Q: The target is Gem-associated protein 7-like isoform X2 from Diaphorina citri: MDVDRTSSRSDEEIAAEMREKFLKTMSSLSGQPCTINMFERTVVTAEFQGTNSDLTEFYVRNLKTPIGTFHEHALLRVDDIVDIEI

The starting nanobody is: QVQLVETGGGLVQAGGSLRLSCAASGSTSLILFMGWFRQAPGKEREFVATIVGFFHKPYYADSVKGRFTISRDNGKNMVYLQMHSLKPEDTAIYYCAALDMLPISKPRGKLYWGQGTQVTVSS

Structure prediction before any mutation:
């Protein structure tokens, strides 16, 4: 299966293509303003910048929290994020 | 361990519409992708549509662009495929797929499949 692309595609090949689309999407969104929905119903706004190579942290700029706190630079743990709206 | 359950399949006349739903449950950490593949009898499983992780960015196979819309419900691990202008060639078993996150430095994440839902489009 894994070497015969004419009869079927392996799950590993499908996963690699989907991972590539994810990375391409992140690259295209660098610098964009975003709304980040986090667990515990916390919503922040920021400018998306990128991620570390392990996809464990998202780097953002100009983070604004619901209580009015502002951070020029912040690292958000990916495990704390539900989704990102742009 | 992720479990995917598709619903919404059925029989519809050409030109009609259907909406498929997929619910993900279990030990979900970070799903990079949720999306749809389909397989007609005697053919390979083919890509239909996917929505990229956190960002709600859709991608479509050329054969369904303009007719199908994929969306994801925030915080519910639900993905939907709204199908319009259905054609007999859309007849297939539709499978939900999800890719759980693994570190980018490792070759690939864990890919999960649902059991499939039948879509039949009569002429």
């Amino acid at each position: 299966m894994d070497v015969d692309r004419t009869s079927s595609r392996s799950d590993e090949e499908i996963a690699a293509e989907m991972r590539e689309k994810f990375l391409k999407t992140m690259s295209s969104l660098s610098g964009q303003p975003c709304t980040i929905n986090m667990f515990e119903r916390t919503v922040v706004t920021a400018e998306f910048q990128g991620t570390n190579s392990d996809l464990t942290e998202f780097y953002v700029r100009n983070l604004k929290t619901p209580i009015g706190t502002f951070h020029e630079h912040a690292l958000l743990r990916v495990d704390d994020i539900v989704d990102i709206e742009i | 361990q992720v479990q995917l359950v598709e619903t919404g399949g059925g029989l519809v006349q050409a030109g009609g519409s259907l909406r498929l739903s997929c619910a993900a449950s279990g030990s979900t950490s970070l799903i990079l992708f949720m999306g749809w593949f389909r397989q007609a009898p005697g053919k390979e499983r083919e890509f239909v549509a996917t929505i990229v992780g956190f960002f709600h960015k859709p991608y479509y196979a050329d054969s369904v662009k303009g007719r199908f819309t994929i969306s994801r419900d925030n915080g519910k691990n639900m993905v939907y495929l709204q199908m319009h202008s259905l054609k007999p060639e859309d007849t297939a078993i539709y499978y939900c797929a999800a890719l759980d996150m693994l570190p980018i430095s490792k070759p690939r994440g864990k890919l999960y499949w649902g059991q499939g839902t039948q879509v039949t489009v009569s002429s």

A: All structures and effects of sequence changes here are inferred from computational predictions, not measured.

Q: Numbering each chain sequentially, take F33->E/Y59->F. True or false: it weakens the binder.

A: False, predicted binding strengthens, and this mutant becomes the template, the design that further changes build on. In CDR1, E33 rests against target M18 as phenylalanine did. In CDR2, F59 stays against target K21 but, lacking the hydroxyl, loses a hydrogen bond to target T25. These contacts don't explain the gain, and neither change can take sole credit.

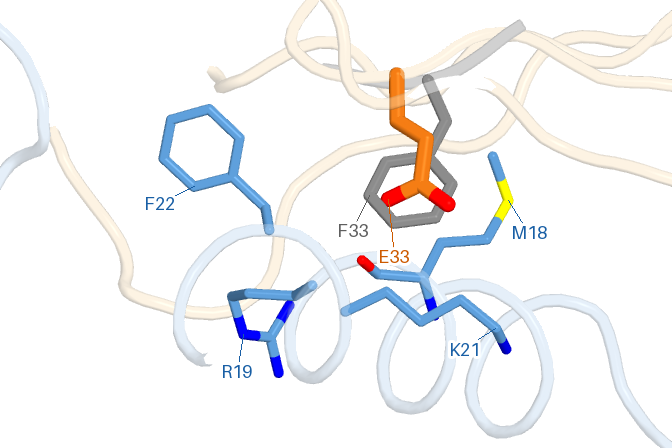
F33->E beside target M18, R19, K21 and F22, with the old side chain gray, the new one orange and target residues blue. Dashes in these pictures mark polar contacts in a single prediction; the description keeps to bonds found in a majority of the models.

Q: Is F54->S/F59->Y a stronger binder than the template?

A: No, it is predicted to be weaker, so the template stays. In CDR2, S54 keeps the backbone hydrogen bond to target I84 but gives up the ring's packing against target F22, F58, V78, I81 and I84. Y59 regains its bond to target T25, which apparently cannot make up for uncovering that hydrophobic patch.

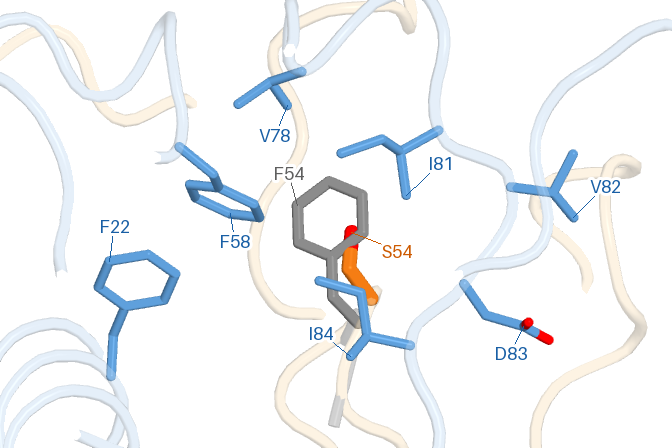
F54->S with target F22, F58, V78, I81 and I84.

Q: If T50->L/R108->A were built, would it beat the template?

A: Probably not; they come out about even, and neither change is kept. Leucine at CDR2 position 50 settles against target M18 and K21, which threonine only grazes, while CDR3 position 108 loses a backbone hydrogen bond to target R19. The effects may cancel, or both may be small.

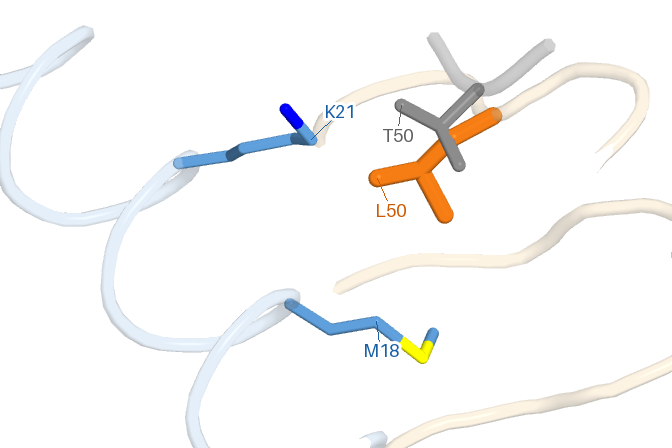
T50->L with target M18 and K21.

Q: Sort F54->L/L111->W into a bin: stronger, weaker or no change.

A: Weaker, by prediction, and it is dropped. L54 holds target F58 and I84 but reaches less of the hydrophobic patch. In CDR3, W111 trades target I14 and M18 for A15, and nearby binder W113 loses its hydrogen bond to target D11. Tryptophan may be too bulky against this helix, though either change could be responsible.

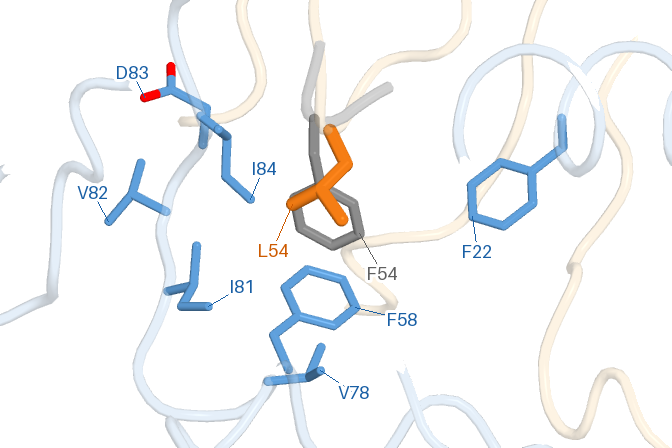
F54->L with target F22, F58, V78, I81 and I84.

Q: Frankly, is F59->V/L111->D bad news for binding?

A: Yes, predicted binding suffers badly, and the template stands. Binder F59 normally lies against target K21, and L111 against target D11, I14 and M18. The mutant cannot be placed reliably, so its contacts are unknown. Aspartate would plausibly be unwelcome beside an acid and two hydrophobic side chains, but valine may contribute too.

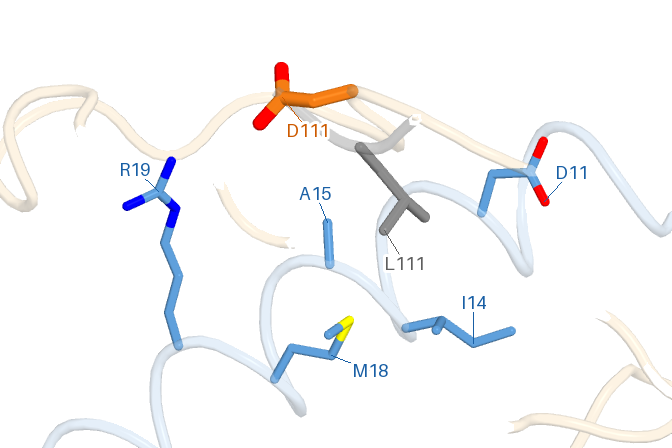
L111->D with target D11, I14, A15, M18 and R19.

Q: Does E33->R/F54->R tend to improve or spoil binding?

A: It tends to spoil it in the model, so it is set aside. R33 adds target K21 and F22 to its contact with M18. R54 hydrogen-bonds to the backbone of target V78 and I81 but stops packing against F22, F58 and I84. A charged group probably suits that nonpolar patch poorly, despite the extra bonds.

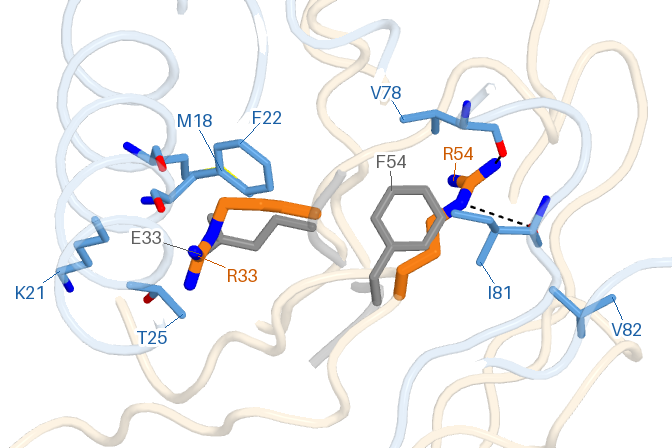
E33->R/F54->R with target M18, K21, F22, V78 and I81.

Q: True or false: F54->L/R108->Y makes a weaker binder.

A: False, it is predicted to bind more strongly and becomes the template. Y108 exchanges the backbone hydrogen bond to target R19 for packing on target A15 and A16, whose small side chains leave room for a ring. L54 covers less than phenylalanine, keeping target F58 and the backbone bond to I84. Since F54->L also appears in a weaker mutant, the accompanying change seems to decide the result.

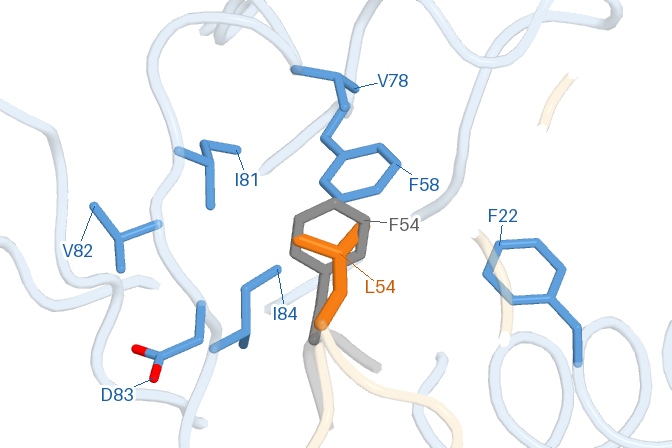
F54->L with target F22, F58, V78, I81 and I84.

Q: Is F55->V/D100->K stronger than this template?

A: Yes, stronger by prediction, and both changes carry forward. In CDR2, F55 touches target T25, M26, L29, F48, F58 and I84, whereas valine keeps only I84. CDR3 position 100 has no lasting target contact as either residue. Binder L30 gains packing on target D79, so the loops may settle differently, but the contacts offer no clear explanation.

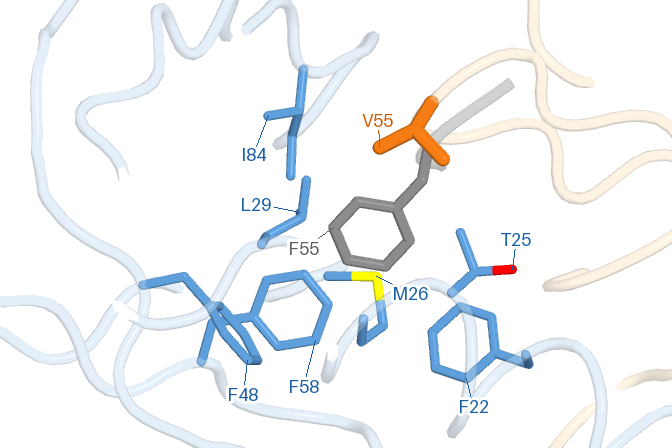
F55->V with target T25, M26, L29, F48, F58 and I84.

Q: Assuming L99->Y/Y108->F were made, would it outdo the template?

A: Probably not; they are expected to be even, so the template remains. In CDR3, Y99 covers the same target A15, M18 and R19 as leucine, so the larger ring reaches nothing new. F108 leaves target A16 and only brushes A15, with no evident net cost.

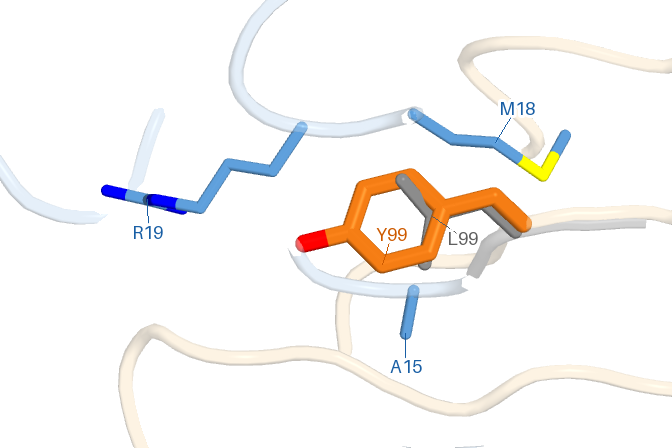
L99->Y with target A15, M18 and R19.

Q: Where does V55->I/F59->H belong: stronger, weaker or unchanged?

A: Much weaker, as computed, and it is discarded. I55 keeps target I84 and adds T25, while H59 lies against target K21 as phenylalanine does. Such similar contacts don't account for so large a drop. The more polar histidine may suit the lysine's hydrocarbon stem less well, but the changes aren't separated.

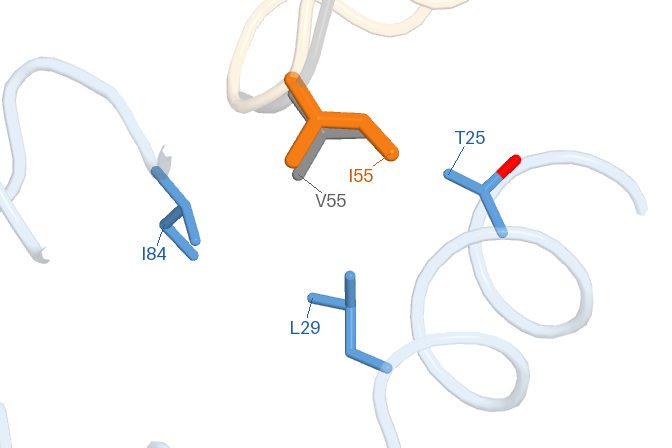
V55->I with target T25, L29 and I84.

Q: Plainly, is L30->H/Y108->G bad news?

A: No, the prediction is neutral, and the template is unchanged. In CDR1, H30 still meets target T56 and D79 but loses V78 and the backbone hydrogen bond to D79. G108 gives up target A15 and A16 and restores a backbone bond to target R19. A ring at binder position 108 therefore looks dispensable.

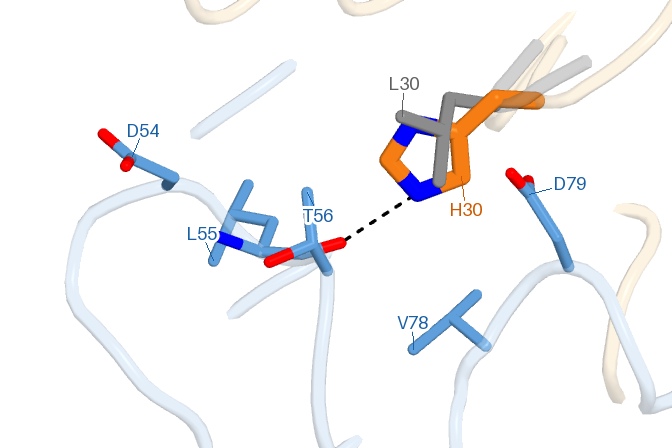
L30->H with target T56, V78 and D79.

Q: Would L30->I/P103->L tend to help or harm binding?

A: It is expected to harm it and is not adopted. I30 retains only packing on target D79, losing T56, V78 and the backbone hydrogen bond, perhaps because isoleucine branches closer to the backbone. In CDR3, P103 only skims target D54 and leucine finds no stable contact, though removing proline could alter the loop's shape.

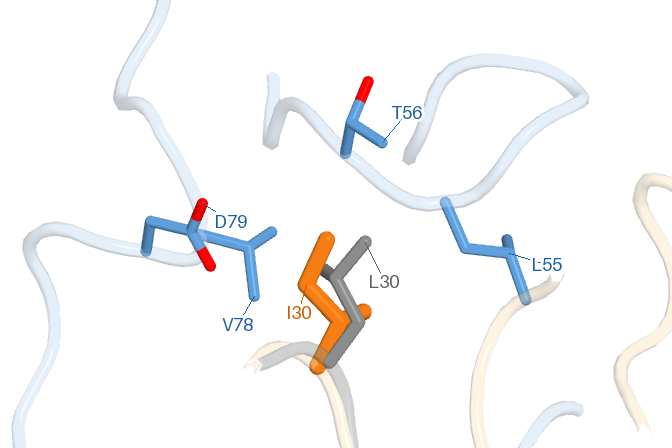
L30->I with target L55, T56, V78 and D79.

Q: True or false: H56->D/P107->A weakens binding.

A: True, modelled binding weakens, so the template holds. In CDR2, H56 hydrogen-bonds to target D83; aspartate loses that bond and may be repelled by the like charge. In CDR3, A107 preserves proline's backbone bond to target R19. That points toward position 56, although a looser CDR3 could also matter.

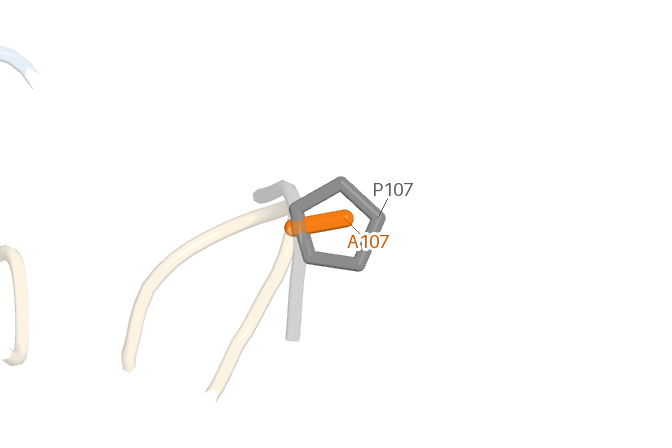
P107->A, with no target residue near enough to be drawn.

Q: Does M34->I/P103->W bind more strongly than the template?

A: No, it is predicted to be far weaker and is left behind. M34 in CDR1 only grazes target M18, as P103 does target D54, and neither replacement makes a lasting contact. Elsewhere, binder L54 loses target F22 and I81, which it reaches in the current template. The original residues may support loop shape, since their direct contacts explain little.

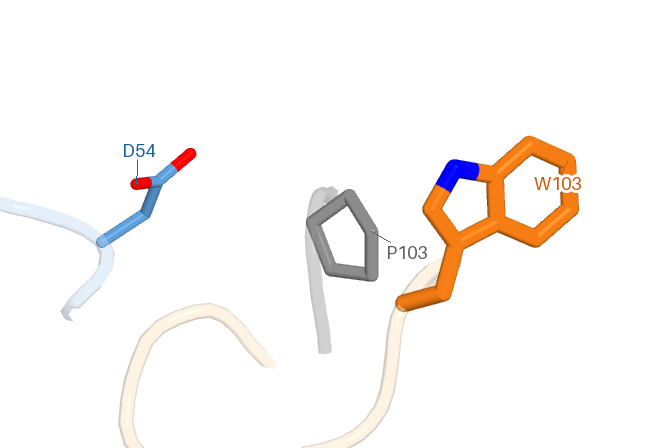
P103->W with target D54.

Q: If built, would L30->E/P107->I beat the template?

A: Probably not; it is expected to fall short and isn't kept. L30 packs against target T56, V78 and D79, whereas glutamate brings a negative charge close to D79, where repulsion is likely. I107 also loses the backbone hydrogen bond to target R19, so both changes may cost something.

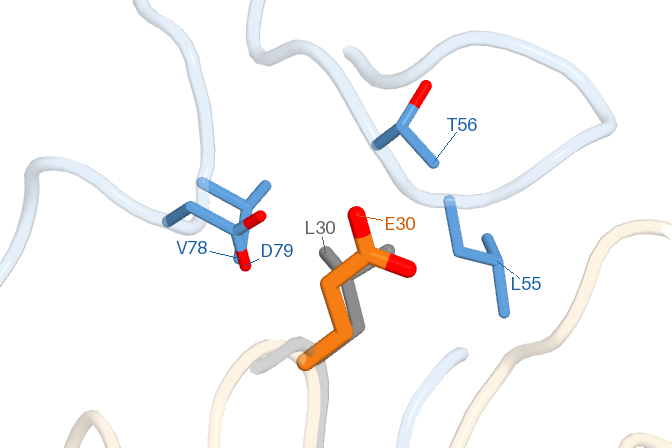
L30->E with target L55, T56, V78 and D79.

Q: Which bin fits L32->V/G53->N: stronger, weaker or no change?

A: Weaker, in the prediction, so the template stays. In CDR1, L32 spans target F22 and L55, but the shorter valine reaches only F22. In CDR2, G53 lightly touches target D83, and asparagine finds no steady partner. Binder L30 and L54 also lose packing, suggesting a disturbance across both loops.

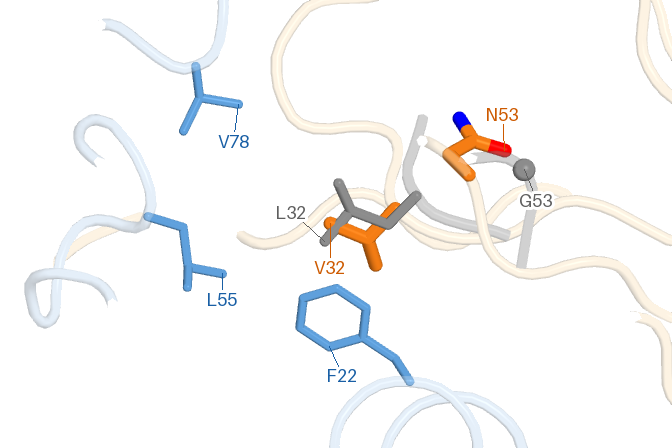
L32->V/G53->N with target F22, L55 and V78.

Q: Bluntly, does L30->H/L32->V hurt?

A: Yes, computed binding suffers, and the pair is dropped. H30 keeps only target T56, and V32 again loses target L55. Because L30->H is tolerated alongside Y108->G, while both mutants with L32->V are weaker, shortening position 32 is the likelier cause.

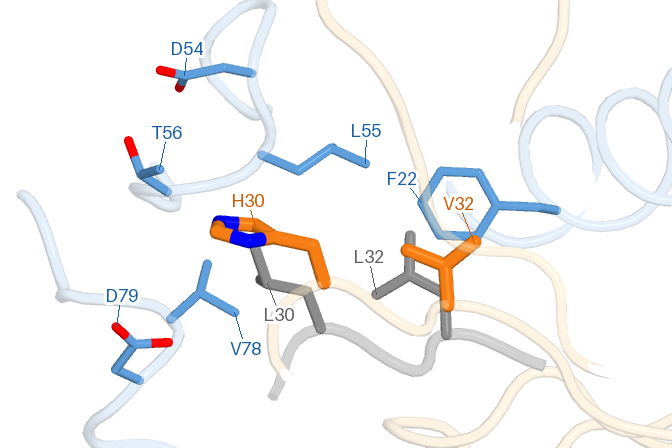
L30->H/L32->V with target F22, L55, T56, V78 and D79.

Q: Does L32->Y/F59->L tend to improve or spoil binding?

A: It seems to do neither in the model, and the template is retained. Y32 keeps target F22 and L55, adds V78 and hydrogen-bonds to the backbone of target L55. L59 still rests on target K21. Binder L30 and L54 lose some packing, which may offset what tyrosine adds.

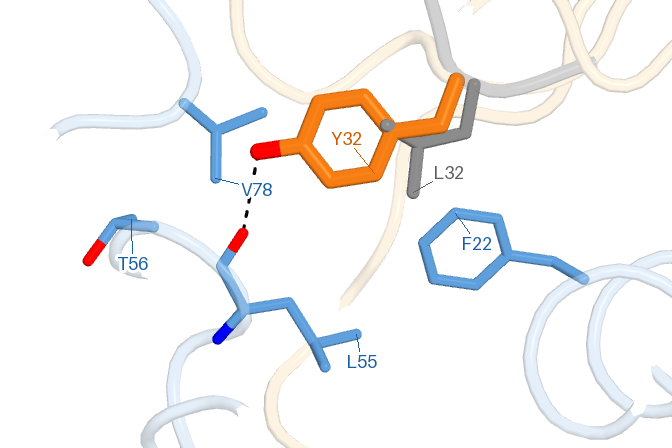
L32->Y with target F22, L55, T56 and V78.

Q: Which design comes out best overall?

A: The one carrying F33->E/F54->L/F55->V/Y59->F/D100->K/R108->Y. It is predicted to bind far better than the start, with moderate confidence in the modelled interface. Its sequence is: QVQLVETGGGLVQAGGSLRLSCAASGSTSLILEMGWFRQAPGKEREFVATIVGLVHKPFYADSVKGRFTISRDNGKNMVYLQMHSLKPEDTAIYYCAALKMLPISKPYGKLYWGQGTQVTVSS

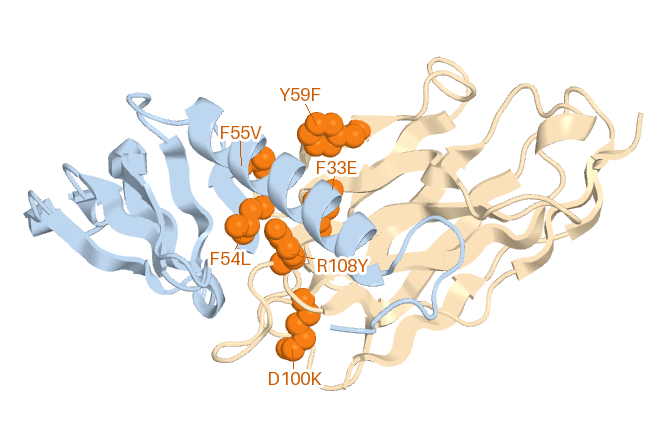
The whole final complex, with the target pale blue, the binder pale orange and side chains that differ from the start as orange spheres.

Q: What does this target want from a binder?

A: The predictions favor nonpolar cover along the target helix from I14 to T25, supplied by binder F37, V52, F59, L99, Y108, L111 and W113. For the neighboring patch around target F22, L55, F58, V78 and I84, they favor leucine at binder position 30, leucine or tyrosine at 32, leucine or phenylalanine at 54, and valine at 55, judged together with K100.

Polar contacts complete the modelled interface: binder H56 with target D83, W113 with target D11, a salt bridge from K106 to target E12, and backbone bonds from binder positions 30, 54 and 107 to target D79, I84 and R19, respectively.

The predictions disfavor acids at binder positions 30, 56 and 111, all near target aspartates. They also disfavor serine or arginine at 54, valine at 32, tryptophan at 111, replacing P103, and the pair V55->I/F59->H. Every mutant combines two changes, so each single-position preference is an inference, and extra contacts alone do not ensure better predicted binding.